The target, a bacterial HTH hxlR-type domain-containing protein: MRRYANSTSFKRSNCAVACTLDLIGDKWTLLIIRDMFFGKTRYKEFQDSEEGIPTNILTNRLRKLESAGLVAKSPYQKNPVRYEYRLTEAGRSLGPILKSIINWAGEYIPGVRRPKASQTRTTG

The starting binder, a 120-residue nanobody: QLQLVESGGGLVQAGGSLRLSCTASGFGFQMGWFRQGPGKEREFVASIEDLYDSTYYADSVKGRFTISRDNAKNTLYLQMNSLKSEDTAVYYCAAGGVFRPGREEYYEYWGKGTRVTVSS

Co-folded model of the target and the binder:
Amino acid sequence: MRRYANSTSFKRSNCAVACTLDLIGDKWTLLIIRDMFFGKTRYKEFQDSEEGIPTNILTNRLRKLESAGLVAKSPYQKNPVRYEYRLTEAGRSLGPILKSIINWAGEYIPGVRRPKASQTRTTG
Amino acid sequence: QLQLVESGGGLVQAGGSLRLSCTASGFGFQMGWFRQGPGKEREFVASIEDLYDSTYYADSVKGRFTISRDNAKNTLYLQMNSLKSEDTAVYYCAAGGVFRPGREEYYEYWGKGTRVTVSS
Repeated sequence: MRRYANSTSFKRSNCAVACTLDLIGDKWTLLIIRDMFFGKTRYKEFQDSEEGIPTNILTNRLRKLESAGLVAKSPYQKNPVRYEYRLTEAGRSLGPILKSIINWAGEYIPGVRRPKASQTRTTG
Repeated sequence: QLQLVESGGGLVQAGGSLRLSCTASGFGFQMGWFRQGPGKEREFVASIEDLYDSTYYADSVKGRFTISRDNAKNTLYLQMNSLKSEDTAVYYCAAGGVFRPGREEYYEYWGKGTRVTVSS
């Protein structure tokens, strides 16, 4: 697992794009973050998403997000202890990145879901 | 810290229209409107989320009210048509970090409110 406690230790380079991809650049991590923005907090809610994230991957990605300070894990049940996962302030700062992905994909990838404002614009 | 300032409240006749504005220092992931009528608890009116502009409305205002926003101006709007006397309230702009539209506890920032009075 990549360590984020040492800010001078880079996996590949100190390039911001590379560092960001090392953290969130797989096919699953941003989908988990999307689901948290829409109020999902429990493991099964993430597991039930349309894209079908495998259990071993979901477990690994939640741990990675917590270690990076983007997600906080807290108990919501005591007997047995069960956890919920919520975006931290740092995690919520990823919102503009998700928005940029959605806007770009809406422009260049046919058939993707688009924001309602872009759906009402027609240029031919 | 988000700062939210409502404007556009006033006196309007039943059946009329009014547009509220909320100027914000920035947007939260969800932006919304709540209202508090005389002698009543504050209630949800409408909300919009940041990624898809998905909207959600209280049943009492569906088809009459429209929430929208202008990202360039950091301004949230509530267009209120076909106003009724029961729409009389102080209207509050609110912002939250995740999309839970009808859940007041998920809005961390609130304006001071603007008063709307609908006369018969």

The target's site is mostly helical, including Phe37, Phe38, residues from Arg92 to Ile102, and Lys116. Loops add Gly39 and Arg113 to Pro115. Numbering is sequential along each chain and follows no antibody scheme.

All structures and outcomes here are computed, not measured. Each round alters the working design, the best so far.

## Round 1: E49V and V98Y

Do E49V, in CDR2, and V98Y, in CDR3, make the nanobody a weaker binder?

Yes, predicted binding is far weaker. Glu49 originally rests against target Phe38, and Val98 against target Phe37. The variant cannot be placed reliably, and neither swap can be blamed alone.

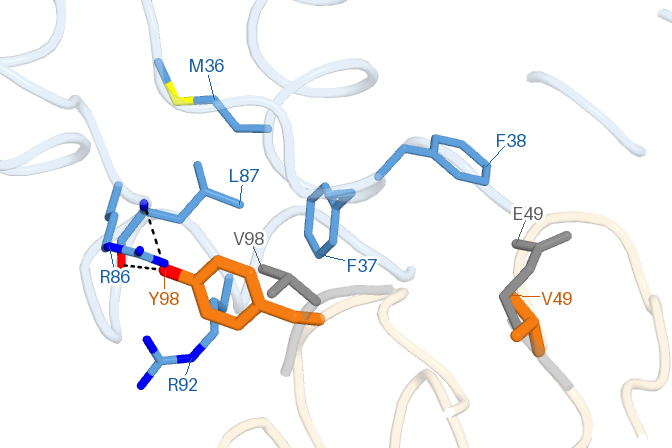
E49V and V98Y near target Phe37, Phe38 and Arg92, with old side chains gray, new ones orange and target residues blue. The close-ups each come from a single predicted structure, whose polar contacts are dashed; the description keeps to bonds found in a majority of the models.

## Round 2: Y52I

Would Y52I, in CDR2, make binding worse or better?

Far worse, by prediction. Tyr52 lies against target Ile102 and Arg113, and its backbone hydrogen-bonds to that of Lys116. Isoleucine yields no dependable complex, suggesting that hydrophobicity alone cannot replace the ring.

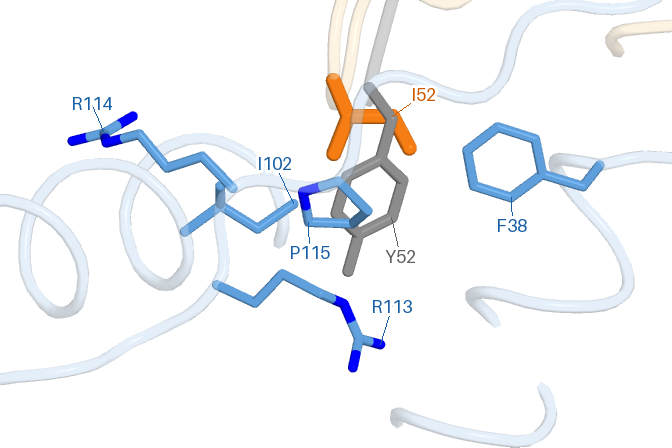
Y52I beside target Ile102 and Arg113.

## Round 3: F29I

Where does F29I, in CDR1, stand relative to the working design?

Behind it in predicted binding. Phe29 touches target Phe37 and Phe38, while isoleucine reaches only Phe37. Thinning this aromatic cluster probably outweighs a new backbone hydrogen bond from binder Asp50 to target Lys99.

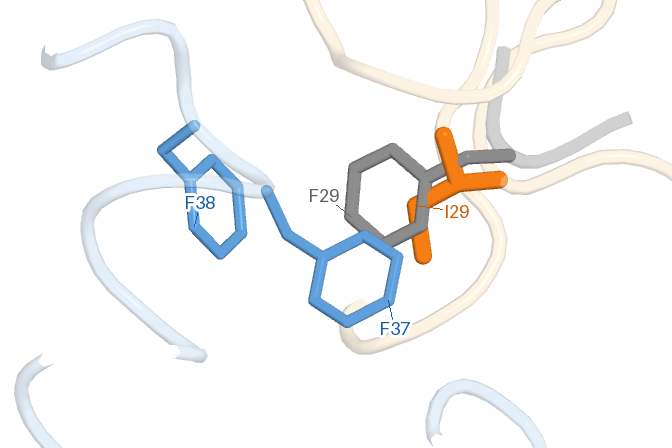
F29I beside target Phe37 and Phe38.

## Round 4: E49D

Is E49D likely to reinforce the interaction?

No, it is predicted to undermine it severely. Aspartate keeps the charge, is one carbon shorter and still touches target Phe38. The contacts do not explain so large a loss.

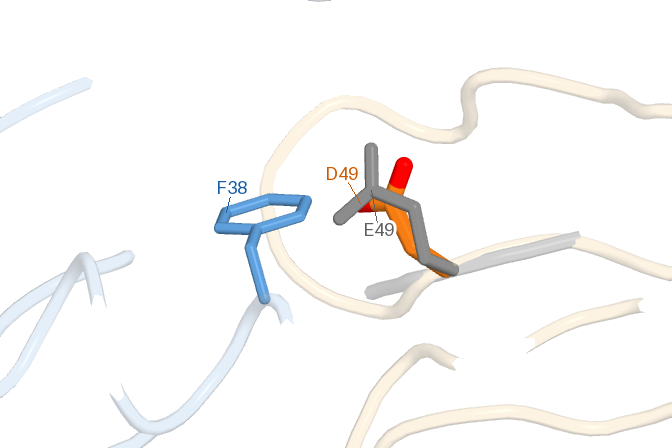
E49D beside target Phe38.

## Round 5: F29V

Is F29V better, worse or a tie?

Far worse in modelled binding. Valine keeps target Phe37 but loses Phe38, although binder Tyr52 now touches that ring. The decline from phenylalanine through isoleucine to valine suggests that this position needs bulk and reach.

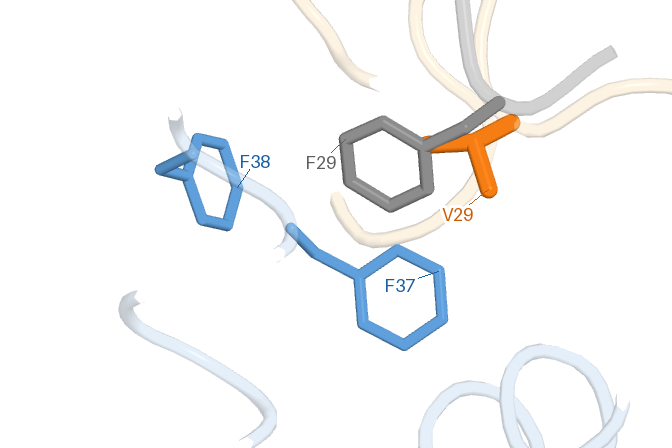
F29V beside target Phe37 and Phe38.

## Round 6: Y52G

Does Y52G weaken binding?

Yes, greatly, in the prediction, and no trustworthy placement emerges. Glycine removes the side chain that covers target Ile102 and Arg113, and may also loosen the loop.

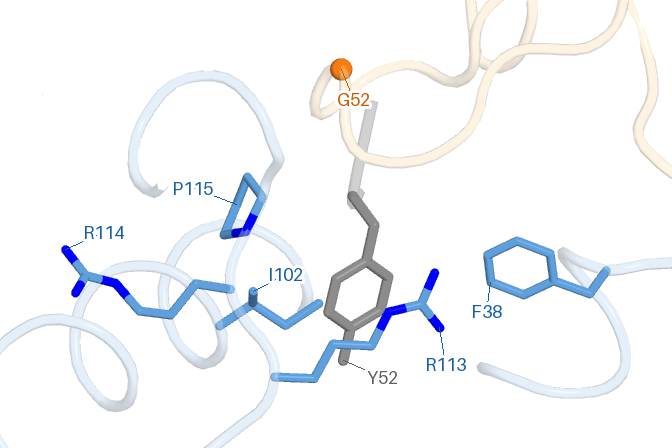
Y52G, laid onto the earlier design's pose, near target Ile102 and Arg113.

## Round 7: E49Y

Would E49Y help or hurt binding?

It is predicted to hurt badly. A ring beside target Phe38 seems plausible, yet the variant finds no convincing fit. Tyrosine may be too bulky for glutamate's place, though bulk cannot explain the aspartate result.

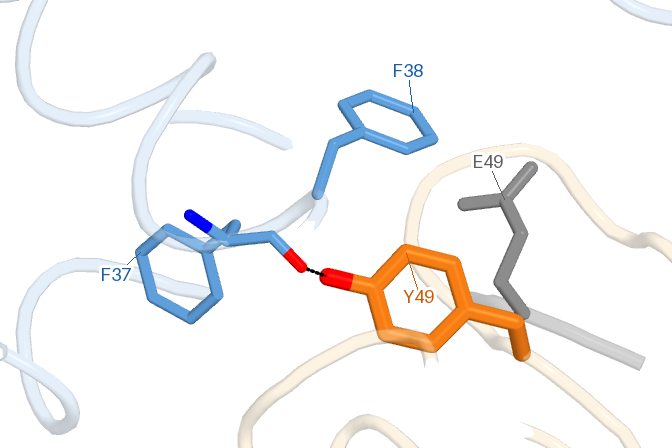
E49Y beside target Phe37 and Phe38.

## Round 8: Y52D

Where does Y52D stand against the working design?

Far behind in computed binding, with its placement uncertain. Aspartate could in principle pair with target Arg113, but it lacks the broad surface that tyrosine offers Ile102, a likely cause of the loss.

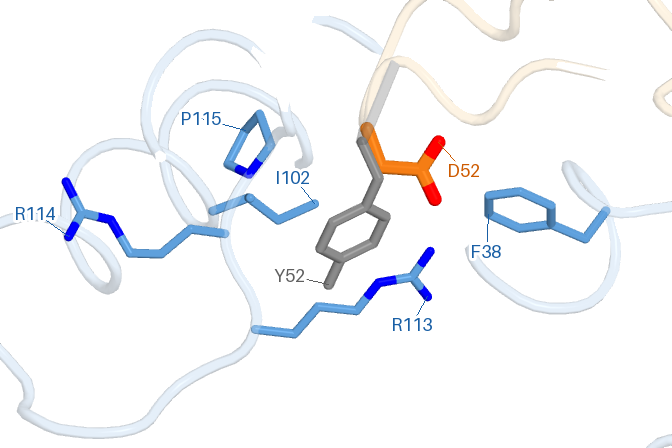
Y52D, laid onto the earlier design's pose, near target Ile102 and Arg113.

## Round 9: D50W and R100K

Are D50W, in CDR2, and R100K, in CDR3, likely to strengthen the interaction?

No, it is expected to weaken. Trp50 trades aspartate's salt bridge with target Lys99 for a backbone hydrogen bond and packing across Gly95, Pro96 and Lys99. Lys100 touches target Gly39 as arginine does. The binder also shifts, and the cost cannot be assigned to either swap.

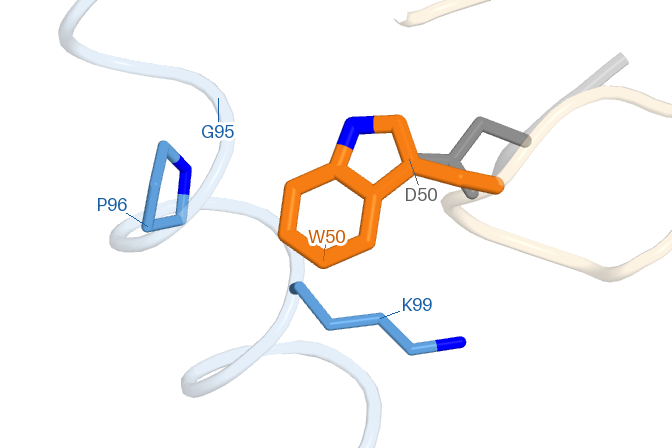
D50W beside target Gly95, Pro96 and Lys99.

## Round 10: D50G and G97D

Is D50G with G97D, in CDR3, better, worse or a tie?

Worse, as modelled. Gly97 only grazes target Phe37 and Arg92, whereas Asp97 forms a salt bridge with Arg92. Gly50 exchanges the bridge to target Lys99 for a backbone hydrogen bond. The binder moves, and its Val98 and Phe99 lose their packing against target Phe37 and Phe38, which may outweigh the gains.

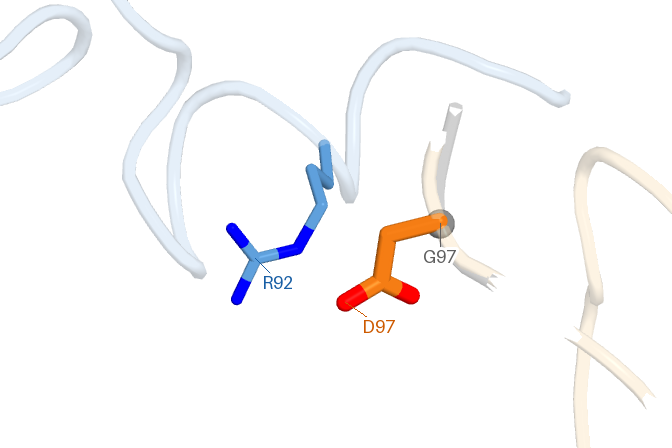
G97D beside target Arg92.

## Round 11: G97F

Does G97F make a weaker binder?

Yes, the prediction is weaker, so the starting sequence remains the working design. Phe97 gains contact with target Arg92, but the binder shifts, perhaps to make room for the ring.

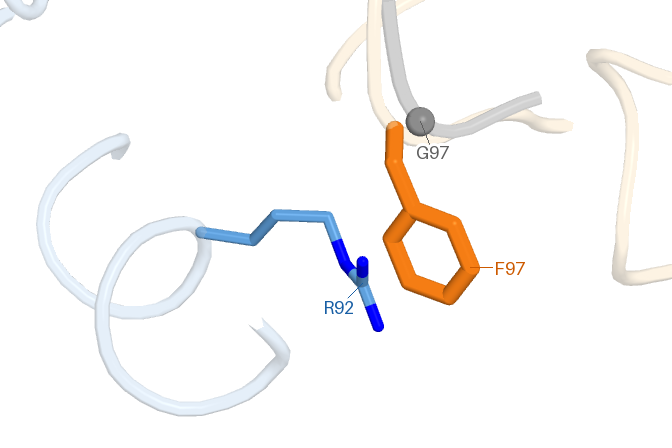
G97F beside target Arg92.

## Round 12: T55D and G97P

Would T55D, in CDR2, with G97P make binding worse or better?

Better, by prediction, and both swaps are carried forward. Thr55 hardly reaches target Lys116, while Asp55 forms a salt bridge with it. Pro97 settles against target Arg92 and may stiffen CDR3. Either swap, or both, could supply the gain.

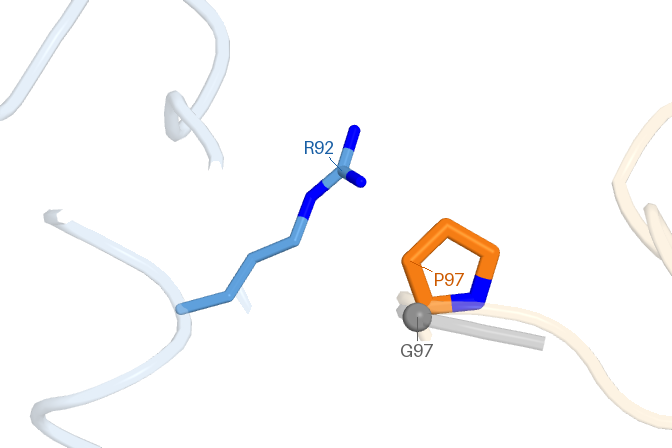
G97P beside target Arg92.

## Round 13: D50Q and S54W

Where do the CDR2 swaps D50Q and S54W leave the binder?

Far behind the working design in predicted binding. Position 50 makes a backbone hydrogen bond to target Lys99 before and after, but loses its charge. Trp54 gives up serine's hydrogen bond to target Arg113 and leans on Lys116. Either polar loss could matter.

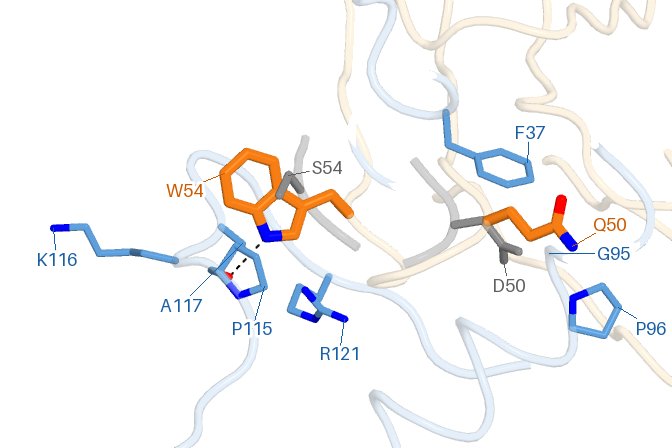
D50Q and S54W near target Gly95, Pro96 and Lys116.

## Round 14: F99W

Is F99W, in CDR3, likely to reinforce the interaction?

Yes, computed binding improves, and the swap joins the working design. Tryptophan preserves the backbone hydrogen bond with target Phe37 and the packing against Phe38, where its larger ring may fit more fully. Binder Asp53 also gains contact with target Lys116.

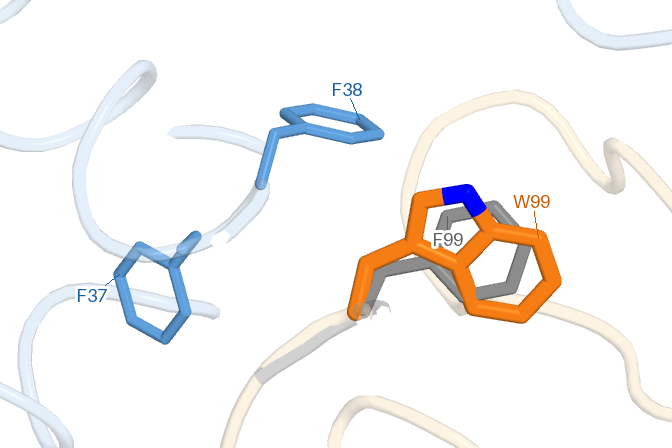
F99W beside target Phe37 and Phe38.

## Round 15: S54E

Is S54E better, worse or a tie?

About a tie in predicted binding, so Ser54 stays. Its hydrogen bond to target Arg113 becomes a salt bridge, whose benefit may be offset by the cost of desolvating and ordering glutamate.

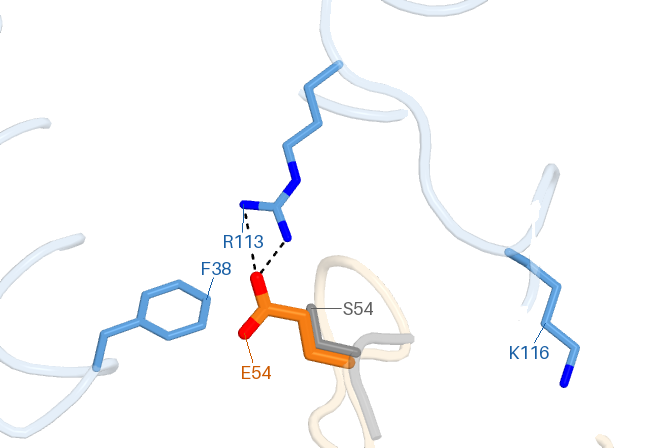
S54E near target Arg113 and Lys116.

## Round 16: D50Y

Does D50Y weaken binding?

No, it is predicted to strengthen it, and the swap is kept. Tyrosine forgoes the salt bridge with target Lys99 but spreads over Gly95, Pro96 and Lys99, while the backbones of binder Tyr50 and Leu51 hydrogen-bond to that lysine. Glycine and proline probably offer a good seat for a ring. Tryptophan makes similar contacts in round 9, so that loss may reflect its size, R100K or the different surrounding sequence.

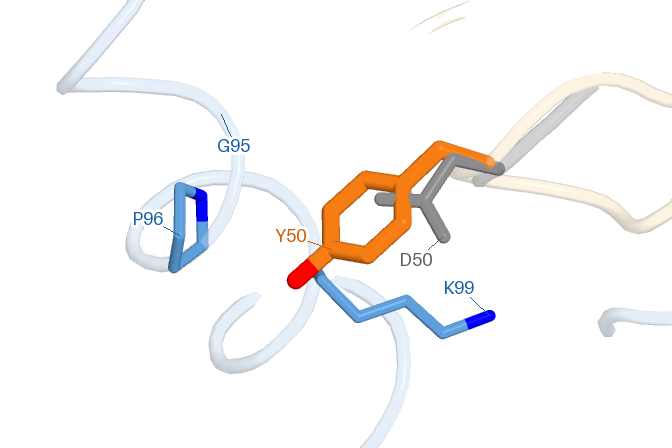
D50Y beside target Gly95, Pro96 and Lys99.

## Round 17: Y52E

Would Y52E make binding worse or better?

Far worse, as computed. Glutamate keeps the backbone bond with target Lys116 and forms a salt bridge with Arg113, but loses tyrosine's packing against Ile102, Arg113 and Arg114. Binder Asp53 and Ser54 also lose their hydrogen bonds to target Ala117 and Arg113, suggesting that the ring positions its neighbours.

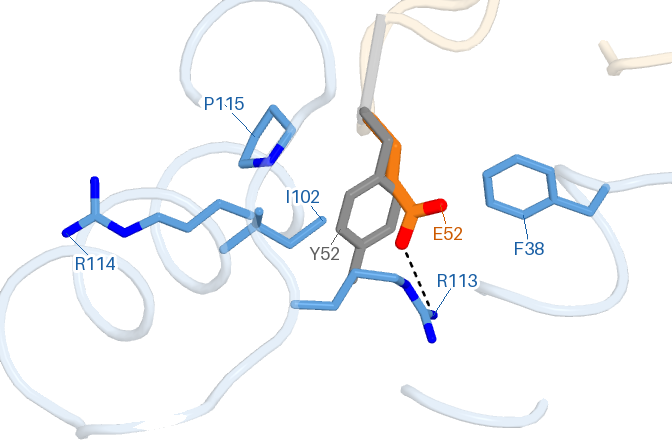
Y52E beside target Ile102, Arg113 and Arg114.

## The resulting design

The best design carries D50Y, T55D, G97P and F99W. It has a confidently modelled interface and is predicted to bind far better than the start.

Its sequence: QLQLVESGGGLVQAGGSLRLSCTASGFGFQMGWFRQGPGKEREFVASIEYLYDSDYYADSVKGRFTISRDNAKNTLYLQMNSLKSEDTAVYYCAAGPVWRPGREEYYEYWGKGTRVTVSS

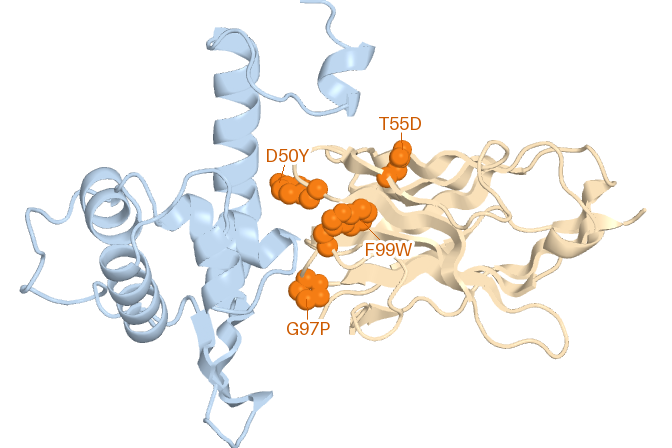
The final complex, with the target pale blue, the binder pale orange and the side chains from D50Y, T55D, G97P and F99W as orange spheres.

## What this target wants

The predictions favor aromatic side chains at the heart of the interface: Phe29 and Trp99 at the target's Phe37 and Phe38 patch, Tyr50 over target Gly95 and Pro96, and Tyr52 against target Ile102 and Arg113. Binder Leu51, never varied, sits among target Phe38, Leu98, Lys99 and Ile102.

Around these, they favor keeping binder Glu49, accept serine or glutamate at 54, and prefer Asp55 and Pro97, tested only together. They argue against shrinking Phe29, replacing Glu49, putting phenylalanine at 97, or trading Tyr52 for a small, aliphatic or acidic residue, even when a salt bridge results.